# Fitting a helical minibinder to the loops of a GFA family protein

A surface built mostly from loops poses a mixed chemical problem: nonpolar side chains lie among charged groups and exposed backbone, and a binder must cover the former without stranding the latter away from water. Here that surface belongs to a bacterial GFA family protein, and the binder is a helical minibinder of 85 residues. Every structure and binding effect described here is computed, not measured.

Target sequence: MTLANPLHGLSPAGERKPYAAGEESAMIRGSCLCGGVQFEARNLKGPFEFCHCARCRKVTGSAFAAGVYVAPEDFKLLQGQELVRVYRAPIRNAPPAYHSCFCSRCGSRVPDAFSCPPLIEIPAGCLDDDPGLRPEMHICVKVKAPWFAISDQLPQLD

Starting binder: GGPMTTTEFYQNLYGVMEMYRDPKSGMTAEQALEKMQAIFRKFKRENKKPEQIKLAKKVFRFFARSMFRNTRKMYKEGLKWIKKQ

In silico complex, binder last:
């Protein structure tokens, strides 16, 4: 009984073919670690930066988080909707609440296409193709992990 | 409290971008640019060090490019304005 799904911007029954290799396209593919969740996107946009805040470090298990953005109409979940789970953090300052989506099979982060955001954030590590964008700065550097040294020449914002 | 930091400046511009890109907001490109300019003026009033102003200009240009790529007049207007600051 999974005929209808609660997909935001519903695609027809998930019957899409995998993105065909060799076709001229602006489509960028992405997936979770186990491959159960797969998506495609086009017209990816910034801002693209490295965020060093504590929340970003905890959600990634790394020194920073990095992501790109896409309009909902340019994003398509190809498979694995049933694997997606959401962590909703308590509201600390003001709405909206922070959400982190992940694959329940492998635990890795996936885009939140389900809360109907104005722009969908794609964790950069999910991308299987080069998005053509490059990070342009570091933010929240004042609270950077003490064990990580920034070695690029990008601007560092406090 | 205290002077706006460069990260706070970034975050304020990010908020303008979110509203501008939200179809329900109704914010025009002109209104978005006006808000960005107001935030930059506030930052400049609160931060006198040339290096911080230089960083804020880089951030401003980044958001102008990200927001107004498809509205070239507004992109050029934003770049002309920030150059004079």

Each design makes one mutation in the reference, the best-ranked binder so far, which at first is the starting sequence.

## Around the target's prolines and Glu136

F63R replaces a phenylalanine on binder helix 3 that only grazes target Pro47. The variant is predicted to preserve affinity. Arg63 forms a salt bridge with target Glu136, but helix 1 loses packing against target Tyr69 and Pro47, which may offset the gain. The reference stands.

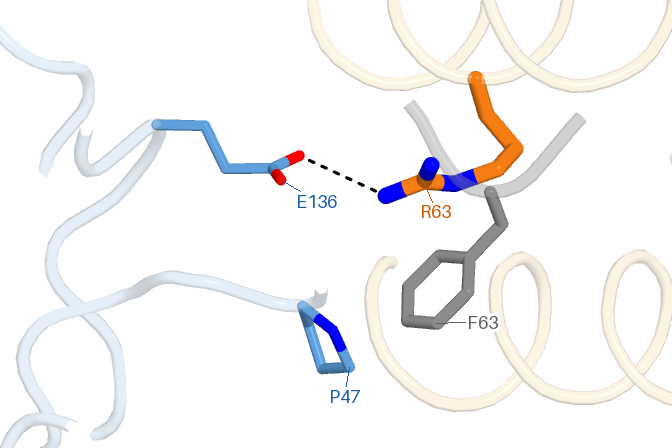
F63R beside target Pro47 and Glu136, with the old side chain gray, the new one orange and target residues blue. Dashes in these pictures mark polar contacts in a single prediction; only those that persist from model to model count as bonds in the text.

E18M changes a helix 1 glutamate that has no steady partner on the target. With this mutation, predicted binding is far better. Met18 lies against target Pro118 and Leu119, a nonpolar patch that probably suits a flexible hydrophobic chain better than a carboxylate, which is costly to strip of water. This design becomes the reference.

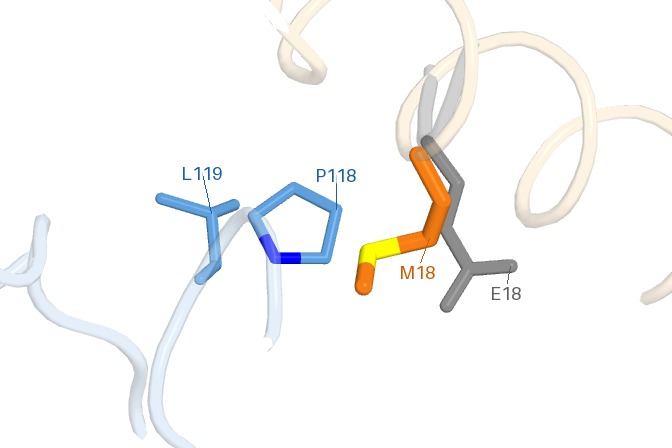
E18M with target Pro118 and Leu119.

F62K alters a helix 3 residue that rests on target Pro47, Glu136 and Met137. Here, modelled binding is essentially unaffected. Lys62 loses Pro47 but keeps the other contacts and forms a salt bridge with Glu136, so charge pairing may repay the lost packing. The reference keeps Phe62.

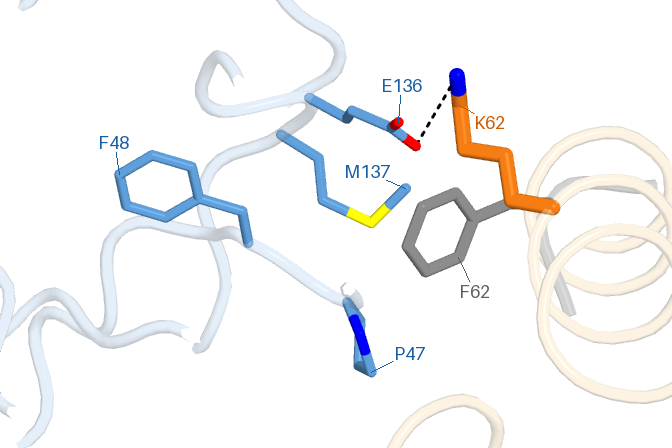
F62K with target Pro47, Phe48, Glu136 and Met137.

## The two ends of helix 1

T6K replaces a threonine early in helix 1 that touches target Leu157 and hydrogen-bonds to the backbone of target Asp158. Compared with the reference, it is predicted to reduce affinity sharply. No reliable bound arrangement emerges, so the lysine's contacts are unknown. Plausibly, a long charged chain cannot reproduce threonine's close approach to the backbone. Thr6 stays.

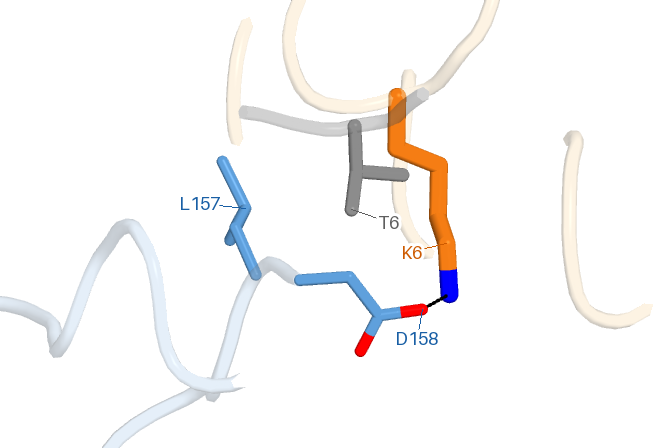
T6K with target Leu157 and Asp158.

R21E reverses a charge at the other end of the helix, where arginine leans on target Leu119 and sits near the positive target Lys45. This mutation strengthens computed binding. Glu21 keeps the leucine contact and forms a salt bridge with Lys45, apparently turning repulsion into attraction. It joins E18M in the reference.

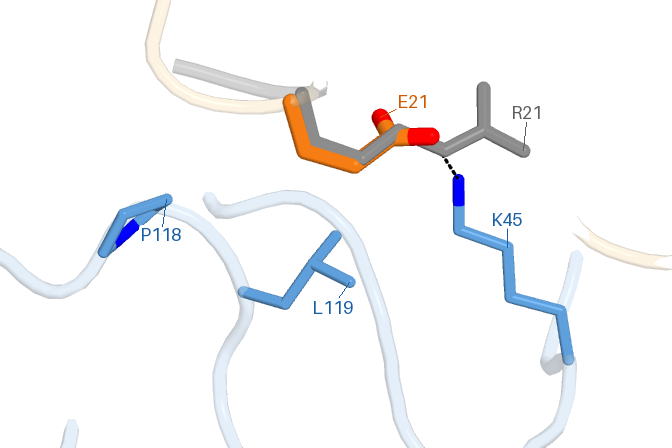
R21E with target Lys45, Pro118 and Leu119.

## Along the target loop from Glu136 to Cys140

R65A removes a helix 3 arginine that forms a salt bridge with target Glu136. The variant's engagement with the target is expected to remain steady. Ala65 makes no lasting contact, and binder Arg69 now approaches the like-charged target Lys45. The bridge seems to contribute little, as is common for ion pairs exposed to water. The reference is unchanged.

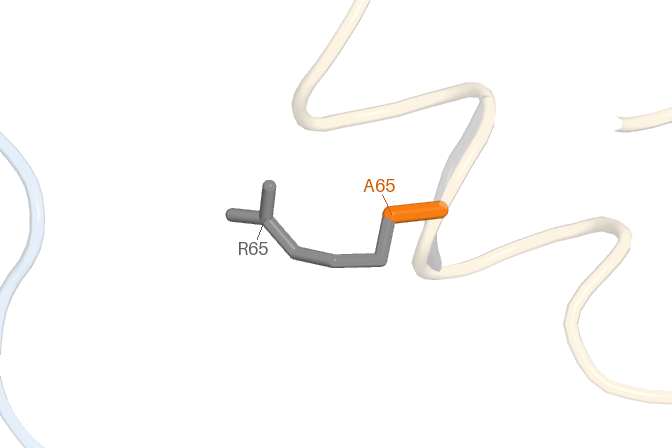
R65A, with the old binder laid onto the new pose and no target residue near enough to draw.

R65Y swaps the same partner of target Glu136 for an aromatic ring. The prediction classes it as affinity-preserving. Tyr65 finds no steady partner, while binder Lys58 gains contact with target Pro155. Size apparently matters little at this position, and the mutation is not kept.

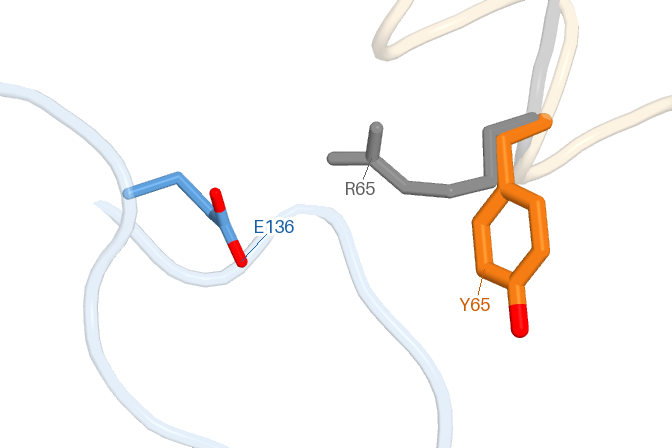
R65Y with target Glu136.

Q11I replaces a helix 1 glutamine that just brushes target Cys140. If it is made, binding is expected to be far poorer. The variant cannot be placed on the target with confidence, and glutamine's faint contact does not explain so large a loss. Gln11 stays.

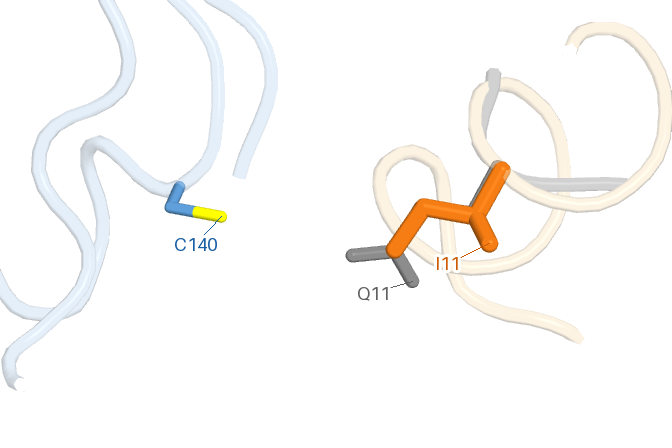
Q11I near target Cys140, with the variant laid onto the earlier design's pose.

## Facing target Pro118, Glu136 and Tyr69

M18I puts a branched side chain where the binder's methionine covers target Pro118 and Leu119. In this case, predicted binding is about the same. Ile18 contacts only Pro118, suggesting that nonpolar character matters more here than exact shape. The reference keeps Met18.

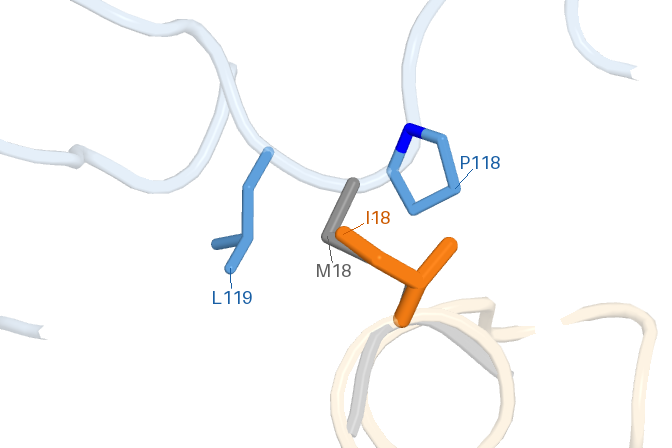
M18I with target Pro118 and Leu119.

R65H exchanges the binder arginine paired with target Glu136 for histidine. Relative to the reference, it is predicted to preserve affinity. His65 has no persistent target contact, which again suggests that the salt bridge is dispensable. Arg65 remains.

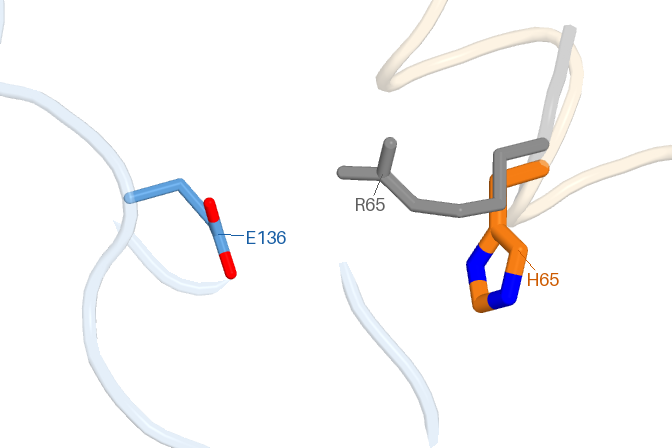
R65H with target Glu136.

Y14M replaces a helix 1 tyrosine that lies against target Pro47 and Tyr69 and hydrogen-bonds to the latter. The mutation strengthens modelled binding. Met14 touches both residues without the hydrogen bond, and binder Tyr10 now reaches Pro47 as well. A slimmer, more flexible chain may let this cluster settle more closely. Y14M is carried forward.

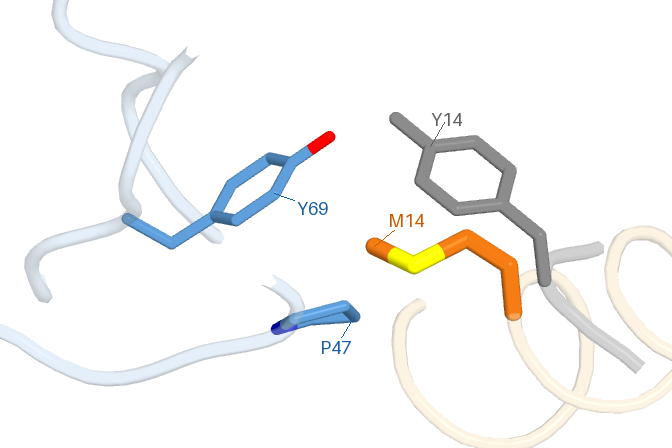
Y14M with target Pro47 and Tyr69.

## Helix 3 against target Met137, Pro155 and Leu157

V59L adds a carbon to a binder valine nestled against target Met137 and Leu157. The variant's predicted engagement with the target fades markedly. Leu59 keeps both partners, but on helix 1, Met17 loses contact with target Leu119. The larger side chain may shift how the whole binder sits. Val59 stays.

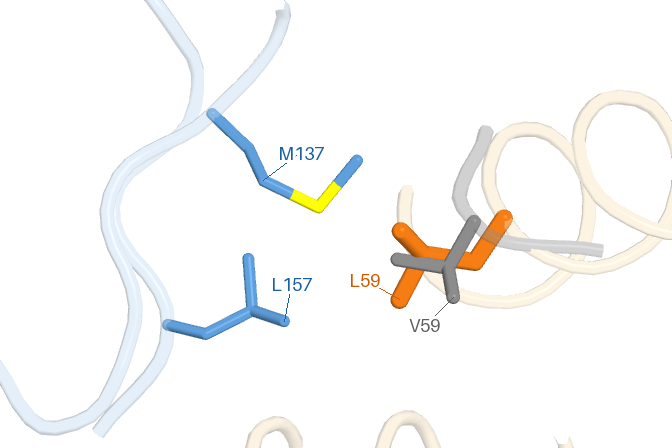
V59L with target Met137 and Leu157.

L55Y, one helical turn away, replaces a leucine resting on target Pro155. This variant is computed to be strongly affinity-lowering. Tyr55 instead contacts target Met137 and Leu157 and hydrogen-bonds to target Glu49. All are partners of binder Tyr10 in the starting design, so the new ring may crowd an occupied site. Added contacts need not mean a better fit, and Leu55 stays.

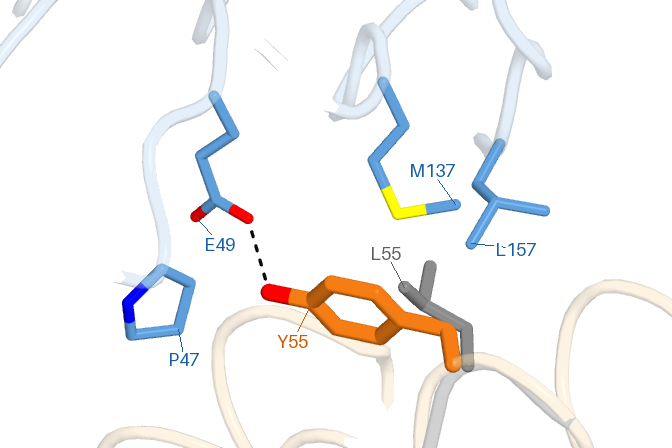
L55Y with target Pro47, Glu49, Met137 and Leu157, the old binder laid onto the new pose.

## Beside target Pro47, Pro118 and Pro155

F63V shrinks the helix 3 phenylalanine, which in the current reference presses on target Pro47. With this mutation, binding is predicted to be better. Val63 hardly reaches Pro47, but binder Ser66 and Arg69 gain hydrogen bonds to the backbone of target Gly46 and Asn43, respectively. Binder Met18 also trades target Pro118 for target Tyr69. Less bulk probably lets the helix approach this loop, something the long arginine tried earlier would not offer. This design becomes the reference.

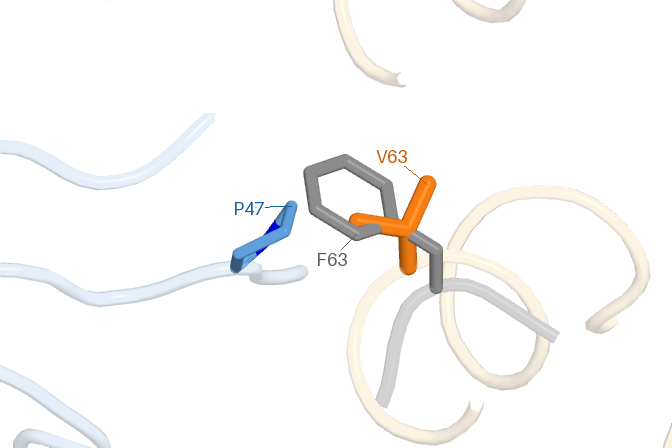
F63V with target Pro47.

D22H changes a binder loop aspartate that lies against target Pro118. Computed binding is largely unaffected. His22 keeps that contact, and binder Met18 also regains Pro118. The negative charge seems unnecessary here, but the reference retains Asp22.

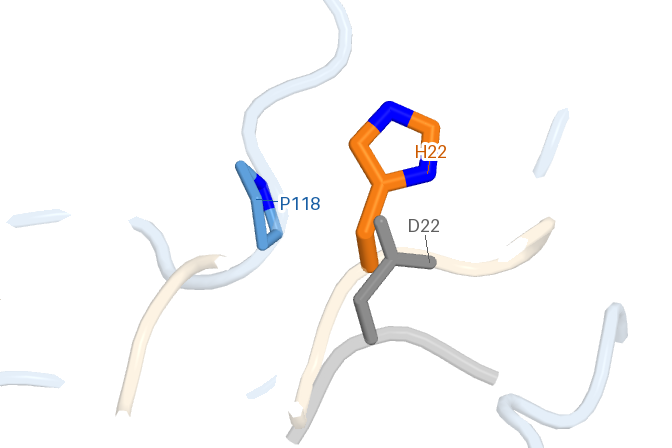
D22H with target Pro118.

L55V shortens the helix 3 leucine, which now touches target Pro155 and Leu157. Compared with the reference, it is predicted to maintain affinity. Val55 holds only Leu157, while binder Thr7 gains a hydrogen bond to that residue's backbone. The position appears to accept a smaller aliphatic group more readily than a large ring. The mutation is not kept.

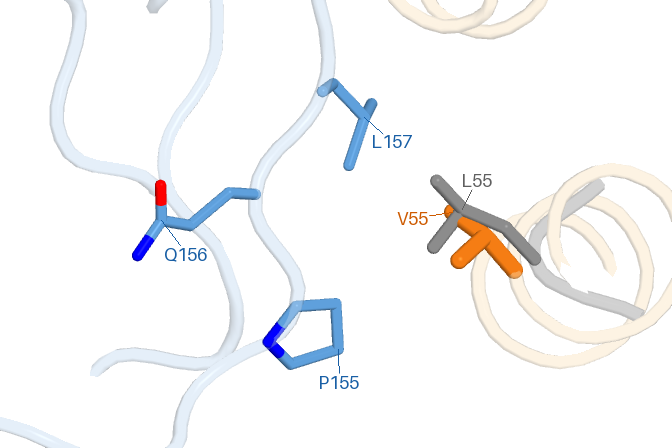
L55V with target Pro155, Gln156 and Leu157.

## The interface as a whole

The best design carries Y14M, E18M, R21E and F63V. It is predicted to bind far better than the start, and its interface is modelled with confidence.

Final binder: GGPMTTTEFYQNLMGVMMMYEDPKSGMTAEQALEKMQAIFRKFKRENKKPEQIKLAKKVFRFVARSMFRNTRKMYKEGLKWIKKQ

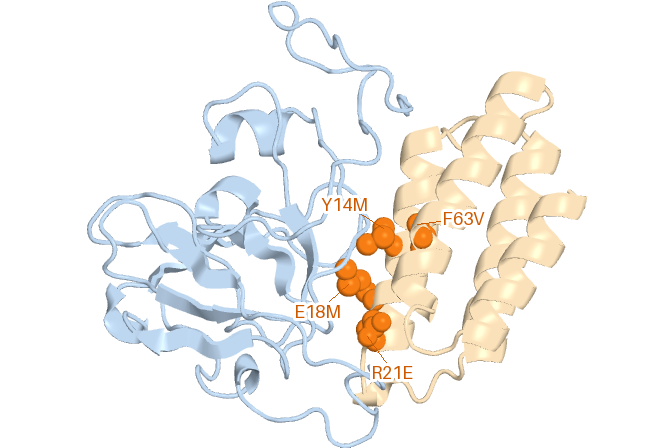
The final complex, with the target pale blue, the binder pale orange and side chains that differ from the start as orange spheres.

On helix 1, the predictions favor keeping Thr6, which, like Thr7, hydrogen-bonds to target backbone. Binder Tyr10 spans target Pro47, Glu49, Met137, Ile139 and Leu157 and looks central, although neither it nor Thr7 is varied here. Methionine is favored at binder position 14, a nonpolar chain such as methionine or isoleucine at 18, and glutamate at 21, opposite target Lys45.

On helix 3, they favor modest aliphatic side chains: leucine or valine at 55, and valine at 59 and 63, with binder Ser66 and Arg69 reaching the target's loop backbone. Position 62 accepts phenylalanine or lysine, while 65 and loop position 22 tolerate every substitution tried. The changes to avoid, by these predictions, are extra bulk at 55 or 59, lysine at 6 and isoleucine in place of Gln11.